# Nanobody variants against an ArsR family regulator

The target is an ArsR family transcriptional regulator from Thermoprotei.

Target sequence: MSNINLTPHEIKYFSRKVRLKILHEDDDVVLMTAPNEDQLIEIIKELISEKPMNLREIHTILSGIASEDKIRRALLTLVENGLAVMDDDGRYSIVPEF

Starting nanobody, numbered sequentially along the chain: QVQLQESGGGLVQPGGSLRLSCAASGFLPGILSMSWVRQAPGEGREWVSSIDVDSGITYYDDSVKGRFTIARDNVKNTLYLLMDSLKSDDTAVYYCTTTYLVDGGELLLFVWGQGTQVTVSS

A model of the two together, with the target as the first chain:
């Protein structure tokens, strides 16, 4: 299960997994690249592949690294490309591959 | 560069209350979220609560839900954690954190404060 909100350590771990660049790090500060749309799409695909999630649930996890608008655009792209579907409750899930 | 200074910690009896403050100094364009995390001796850091700056939506760890309240004063650039019904398990150093966008939204900056000690003991 992914955490609802990431600690700084978990954000660094997550950034390595989706290849975000850490540009500076010390005891008080981490500076890194913000996820672009393609990276955010991959992050969201991983999250909703574990269970269906609505926008609020996804935003709860990603609020520290992406704005709600970026998340909405990524979800729209996934649905428009046939990679995800939204159910009656507003939850997004991955379209299964054969 | 943003700097965070926590205050308001102290010694309190079980069932007591405290209000933590986190003063942010410096320019704060593009803040995404502000959070409280805590660390007990010999433990890892544990997320406590967050507020999404744009929407104002608040989030809480299950262990503090109903007892803690996060709030932000935009005029003072201050984050608060109102802690009620304190238990010994709440004993920890509490850190304030922020995330915000820099460089026209291309970079993220994560900033931590130095922490304030909360001790719940009879």
């Amino acid at each position: 299960m992914s955490n609802i909100n990431l600690t700084p350590h978990e954000i660094k771990y997550f950034s390595r997994k989706v290849r975000l660049k850490i540009l500076h790090e010390d005891d008080d500060v981490v500076l890194m690249t913000a996820p672009n749309e393609d990276q955010l799409i991959e992050i969201i695909k991983e999250l909703i592949s574990e269970k269906p999630m609505n926008l609020r649930e996804i935003h709860t996890i990603l609020s520290g690294i992406a704005s709600e608008d970026k998340i909405r655009r990524a979800l729209l792209t996934l649905v428009e490309n046939g990679l995800a579907v939204m159910d009656d409750d507003g939850r997004y899930s991955i379209v299964p591959e054969f | 560069q943003v700097q965070l200074q926590e205050s308001g910690g102290g010694l309190v009896q079980p069932g007591g209350s405290l209000r933590l403050s986190c003063a942010a100094s410096g320019f704060l364009p593009g803040i995404l979220s502000m959070s409280w995390v805590r660390q007990a001796p010999g433990e890892g850091r544990e997320w406590v609560s967050s507020i999404d700056v744009d929407s104002g939506i608040t989030y809480y760890d299950d262990s503090v839900k109903g007892r803690f309240t996060i709030a932000r004063d935009n005029v003072k650039n201050t984050l608060y954690l109102l802690m009620d019904s304190l238990k010994s398990d709440d004993t920890a150093v509490y850190y304030c954190t922020t995330t915000y966008l820099v460089d026209g939204g291309e970079l993220l900056l994560f900033v931590w404060g130095q922490g304030t000690q909360v001790t719940v003991s009879s």

All structures and binding outcomes here come from computation, not from measurement.

## CDR2, CDR1 and the CDR3 strand

Is changing the binder's serine 50 to glycine a predicted gain, loss or wash? A wash. Both versions of this CDR2 residue only graze target Asn5, which suggests that the hydroxyl contributes little. The starting design remains the incumbent, the best so far, on which each variant is built.

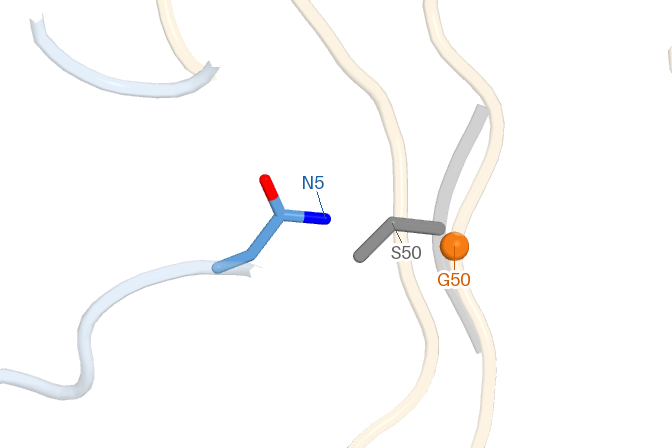
Serine 50 to glycine near target Asn5, with the old side chain gray, the new one orange and target residues blue. In every panel, a dashed line is a polar contact in that particular model; only those that persist from model to model count as bonds in the text.

How does leucine 108 to histidine affect the bound state? It is predicted to be destabilised. In CDR3, Leu108 pairs its backbone with target Met32 and nestles against Met32, Ala34 and Ile65. The variant cannot be placed reliably, but a polar ring probably suits this greasy patch poorly.

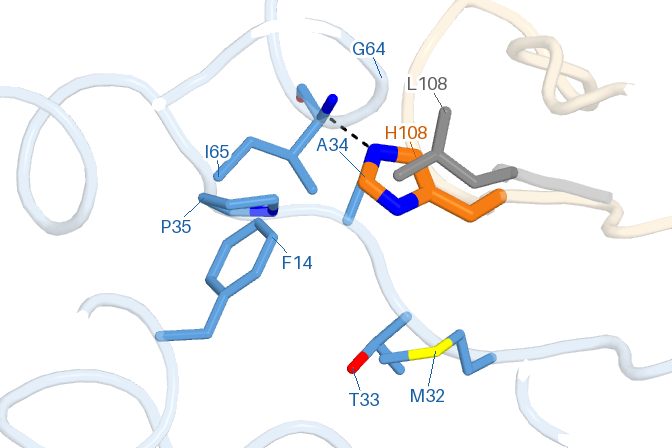
Leucine 108 to histidine, with target residues including Met32, Ala34 and Ile65.

True or false: tyrosine 59 to glutamate weakens binding? False; predicted binding hardly moves, and the incumbent stays. Either CDR2 side chain rests on target Thr60, so the aromatic ring appears dispensable.

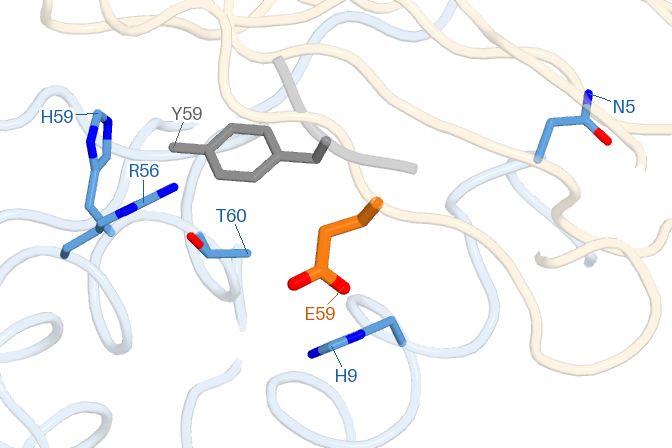
Tyrosine 59 to glutamate near target Arg56, His59 and Thr60.

Does binding drop with serine 33 to arginine? No, it is predicted to climb. In CDR1, serine only brushes target Ser63 and Gly64. Arginine hydrogen-bonds to Ser63, lies against Gly64 and forms a salt bridge with target Glu10. Its reach seems to outweigh binder Asp52 losing hold of target His59, and this variant becomes the incumbent.

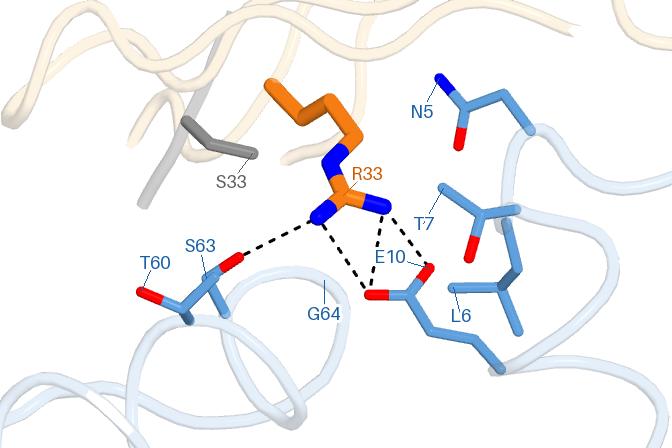
Serine 33 to arginine near target Glu10, Ser63 and Gly64.

Glutamate 106 to leucine with leucine 107 to tryptophan: gain, loss or wash? A large predicted loss. Binder Glu106 makes a backbone hydrogen bond with target Ala34, while Leu107 sits on target Leu23, Leu31 and Thr33. Tryptophan may be too bulky there, but the variant has no dependable pose, and neither replacement can be blamed alone.

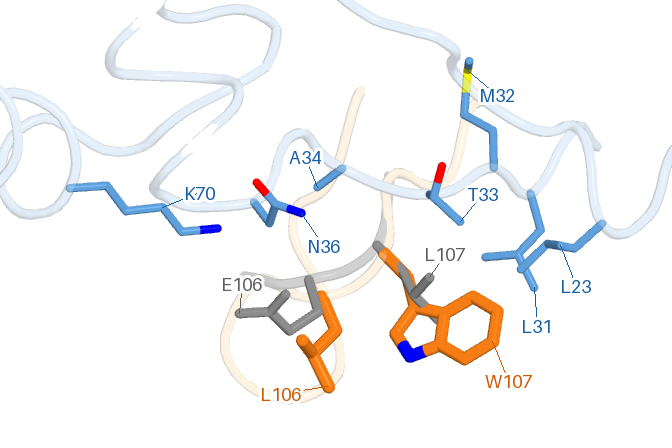
Glutamate 106 to leucine and leucine 107 to tryptophan near target Leu23, Leu31, Thr33 and Ala34.

What does leucine 109 to glutamate do to the bound state? The modelled complex is destabilised. Glutamate keeps leucine's contact with target Leu31 and adds Val29, but burying a charge against these nonpolar residues is probably costly. Binder Arg33 also loses its salt bridge.

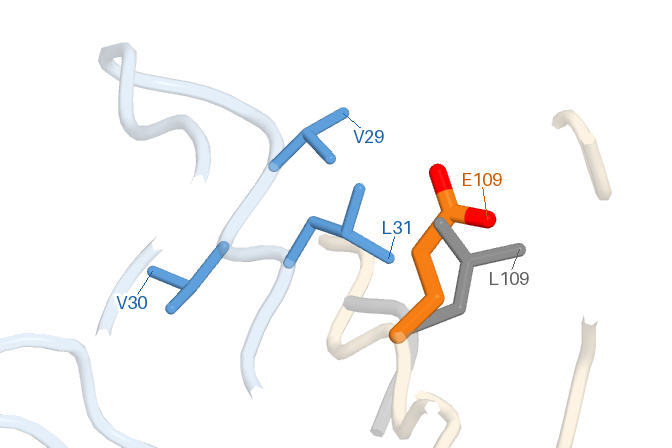
Leucine 109 to glutamate beside target Val29, Val30 and Leu31.

Is it true that isoleucine 57 to arginine makes a weaker binder? No, computed binding is much the same, so the incumbent stands. Isoleucine in CDR2 skims target Arg56 and Thr60. Arginine hydrogen-bonds to Thr60 but brings its positive charge close to Arg56, and the effects may cancel.

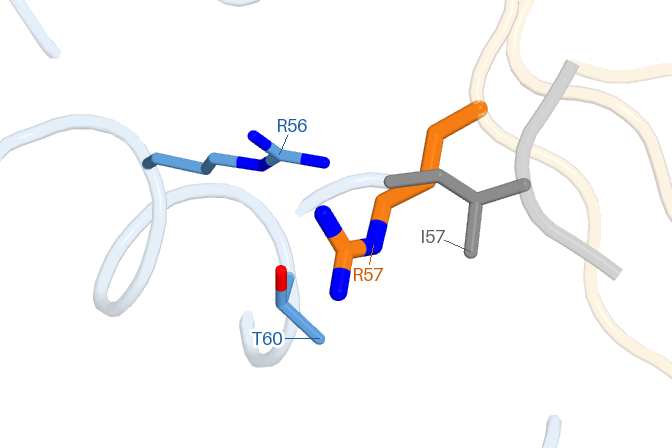
Isoleucine 57 to arginine beside target Arg56 and Thr60.

## The base of CDR3 and the strand beyond

Take threonine 99 to serine with tyrosine 100 to glutamine: does binding drop? No, predicted binding climbs sharply, making this the incumbent. Thr99 hydrogen-bonds to target Asn5, whereas Ser99 settles against target Gly64 and bonds to its backbone. Neither residue at position 100 touches the target consistently. Binder Arg33 trades its salt bridge for contact with target Leu6 and a bond to the Thr60 backbone. The smaller serine may allow a closer fit, though the credit belongs to the pair.

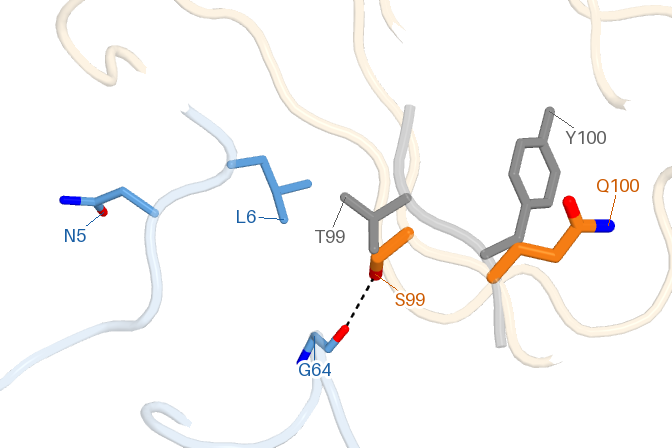
Threonine 99 to serine and tyrosine 100 to glutamine near target Asn5, Leu6 and Gly64.

Gain, loss or wash for threonine 97 to isoleucine with glutamate 106 to aspartate? A predicted loss. Position 97 still leans on target Leu6, and position 106 keeps its backbone bond to target Ala34. Binder Arg33 leaves Leu6, but the contacts offer no clear explanation.

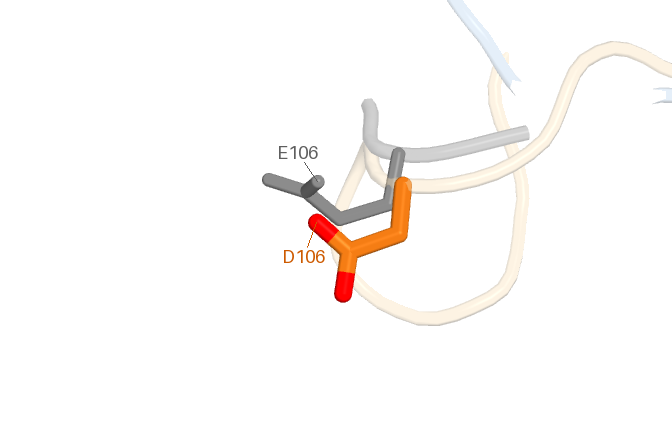
Glutamate 106 to aspartate, with no target residue close enough to draw.

How does the bound state respond to serine 99 to isoleucine? It is strongly destabilised in the prediction. Isoleucine still touches target Gly64 but has no hydroxyl to bond to its backbone. Binder Leu32 and Arg33 lose their packing against target Ala66 and Gly64 respectively, suggesting that the extra bulk disturbs CDR1.

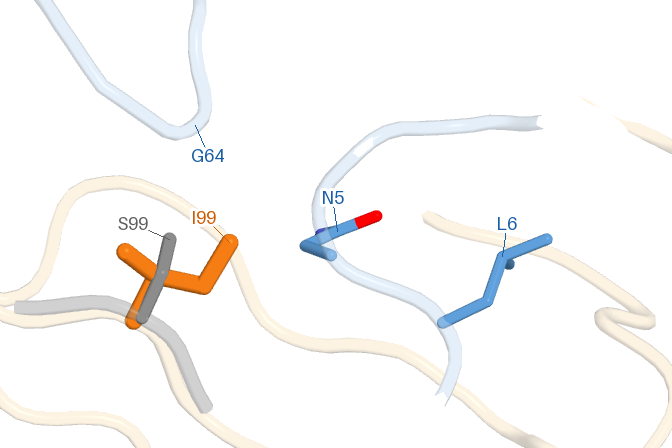
Serine 99 to isoleucine near target Asn5, Leu6 and Gly64.

True or false: tyrosine 59 to arginine with leucine 108 to tryptophan weakens binding? True, predicted binding is far weaker. Arg59 stays on target Thr60 and adds a hydrogen bond. Trp108 retains leucine's partners and also reaches target Leu6, Phe14, Leu20 and Gly64. These added contacts do not explain the loss; crowding by tryptophan is possible, but its effect is not isolated.

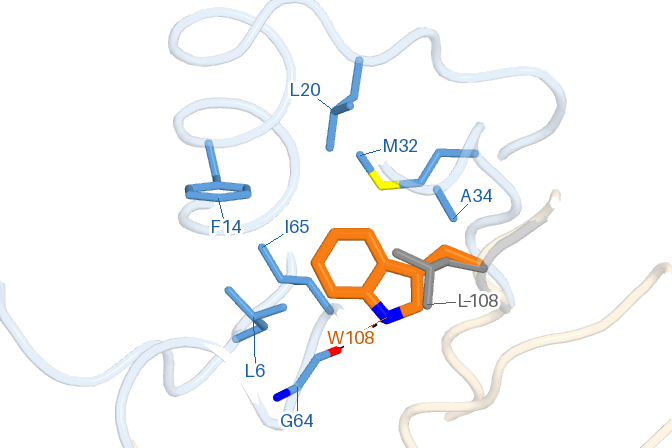
Leucine 108 to tryptophan, with target residues including Phe14, Leu20, Met32 and Ile65.

Does binding fall with phenylalanine 110 to serine? Yes, it is predicted to fall steeply. Phe110 lies against target Leu6, Ile11, Val30 and Met32 and pairs its backbone with Val30. Serine merely grazes target Asp28, and the binder shifts position, as though it has lost a hydrophobic anchor.

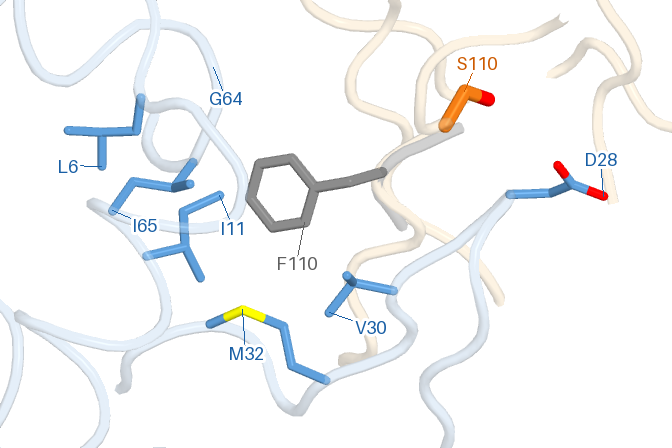
Phenylalanine 110 to serine near target Leu6, Ile11, Val30 and Met32.

A quick check on valine 102 to isoleucine: gain, loss or wash? A computed wash, leaving the incumbent in place. Both side chains scarcely reach target Leu31, so the added carbon seems to have little to do.

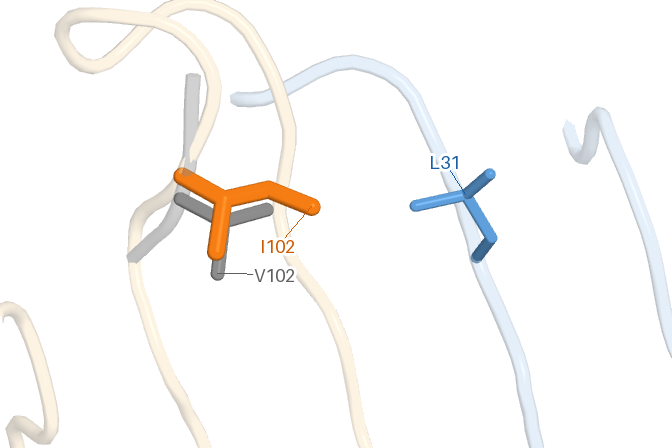
Valine 102 to isoleucine near target Leu31.

What happens to the bound state with glycine 105 to isoleucine plus phenylalanine 110 to serine? It is predicted to be greatly destabilised. Gly105 only skirts target Ala34 and Lys70, and the variant yields no trustworthy pose. Removing the Phe110 ring is very damaging by itself, so the part played by Ile105 is unknown.

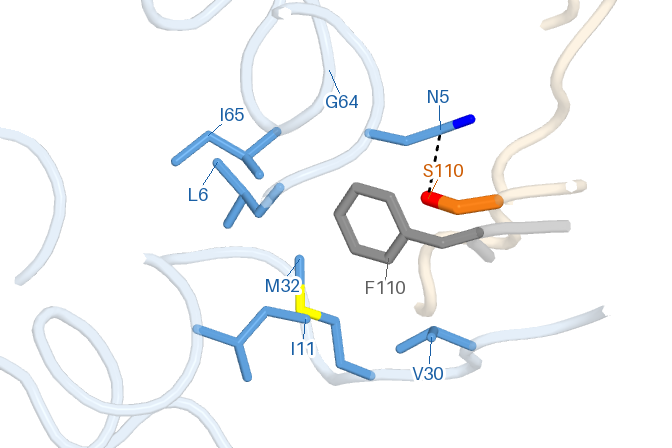
Phenylalanine 110 to serine, with target residues including Leu6, Ile11, Val30 and Met32.

## CDR1 and its CDR3 neighbours

True or false: leucine 32 to glutamine gives a weaker binder? True, as modelled. Leu32 covers target Gly64, Ile65 and Ala66, whereas glutamine finds no lasting contact and the binder moves. A nonpolar side chain seems to suit this stretch, and the return of the Arg33 salt bridge to target Glu10 does not compensate.

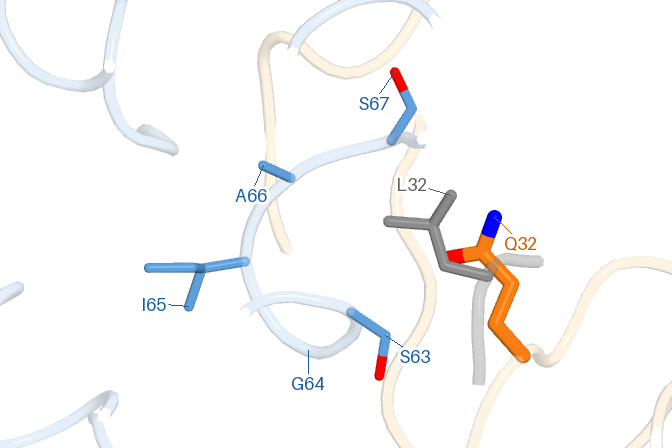
Leucine 32 to glutamine beside target residues Ser63 to Ser67.

Consider arginine 33 to alanine with leucine 109 to phenylalanine: does binding drop? Yes, predicted binding drops. Alanine gives up arginine's hydrogen bonds to target Asn3, Ser63 and the Thr60 backbone, while Phe109 keeps target Leu31 and adds Val29. Losing arginine is a plausible cause, given its earlier advantage over serine, but phenylalanine may contribute.

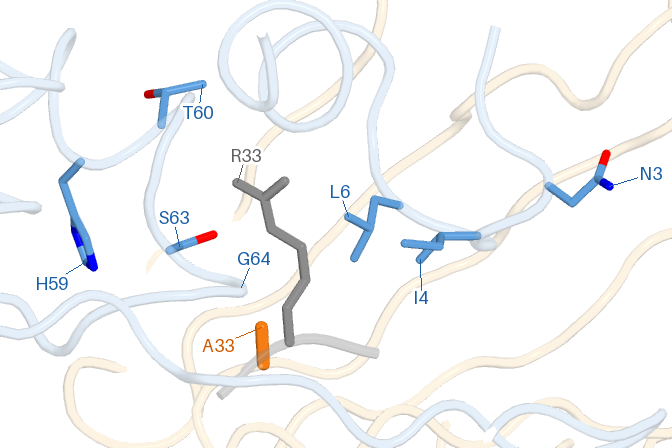
Arginine 33 to alanine near target Asn3, Thr60, Ser63 and Gly64.

Is serine 35 to phenylalanine a gain, a loss or a wash? A predicted loss. Serine lightly touches target Leu6, and phenylalanine presses on target Asn5. Binder Arg33 and Asp52 both lose hydrogen bonds to target Ser63, so the ring may be displacing its neighbours.

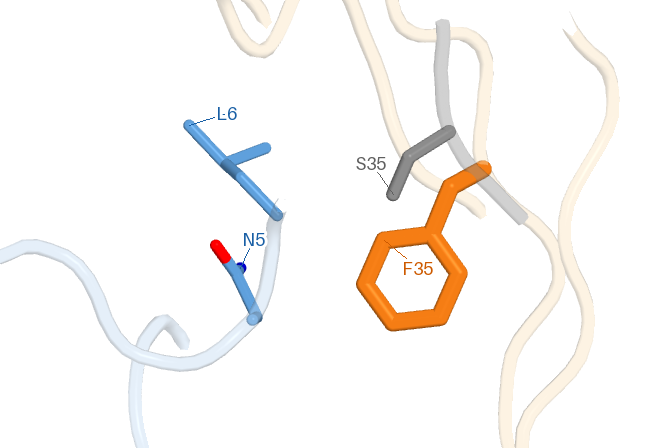
Serine 35 to phenylalanine beside target Asn5 and Leu6.

How would you describe the effect of phenylalanine 110 to arginine on the bound state? The computed complex is much less stable. Arginine preserves the backbone bond to target Val30 and contact with Met32, but loses the packing against Leu6, Ile11 and Val30. A long, charged side chain apparently cannot stand in for the ring.

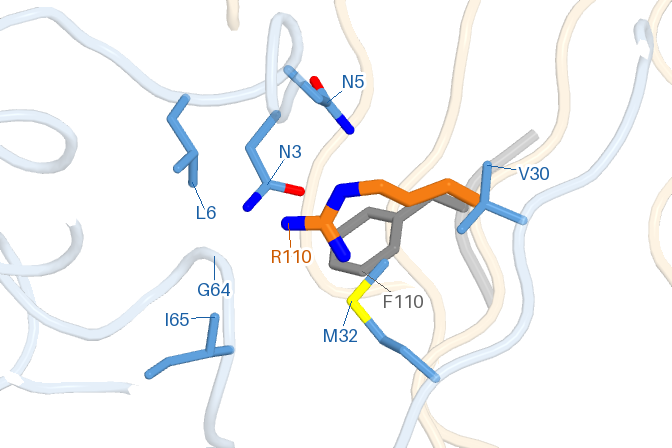
Phenylalanine 110 to arginine near target Leu6, Val30 and Met32.

## The whole interface

The best design overall carries serine 33 to arginine, threonine 99 to serine and tyrosine 100 to glutamine. It is predicted to bind far better than the start, with moderate confidence in the modelled interface.

Final sequence: QVQLQESGGGLVQPGGSLRLSCAASGFLPGILRMSWVRQAPGEGREWVSSIDVDSGITYYDDSVKGRFTIARDNVKNTLYLLMDSLKSDDTAVYYCTTSQLVDGGELLLFVWGQGTQVTVSS

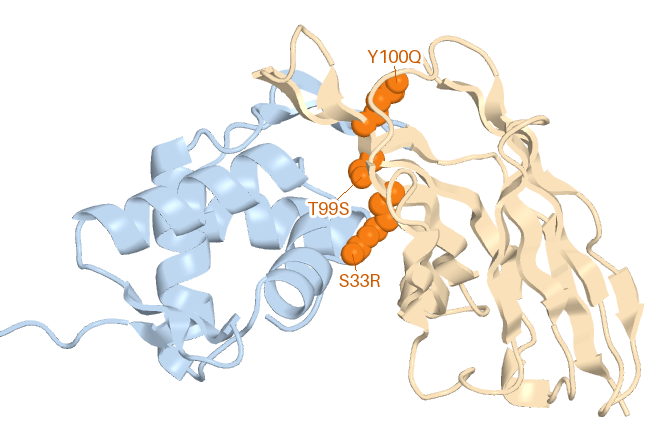
The final complex, with the target pale blue, the binder pale orange and side chains that differ from the start as orange spheres.

What, then, does this target want? The predictions favour a CDR3 strand whose backbone pairs with the target's, joining binder Glu106, Leu108, Phe110 and framework Trp112 to target Ala34, Met32, Val30 and Asp28. Along it they favour nonpolar side chains of fitting size: phenylalanine at 110, leucine at 108 and 109, and probably leucine at 107.

Around target Gly64, they favour a nonpolar Leu32 on the binder, a long hydrogen-bonding Arg33 and a small hydroxyl-bearing Ser99, accompanied by Gln100. Binder positions 50, 57, 59 and 102 tolerate the single replacements tried.

The predictions argue against polar or charged side chains at binder positions 32 and 108 to 110, and against bulk at 35 and 99. Tryptophan at 107 or 108 is also suspect, although each appears only alongside another replacement.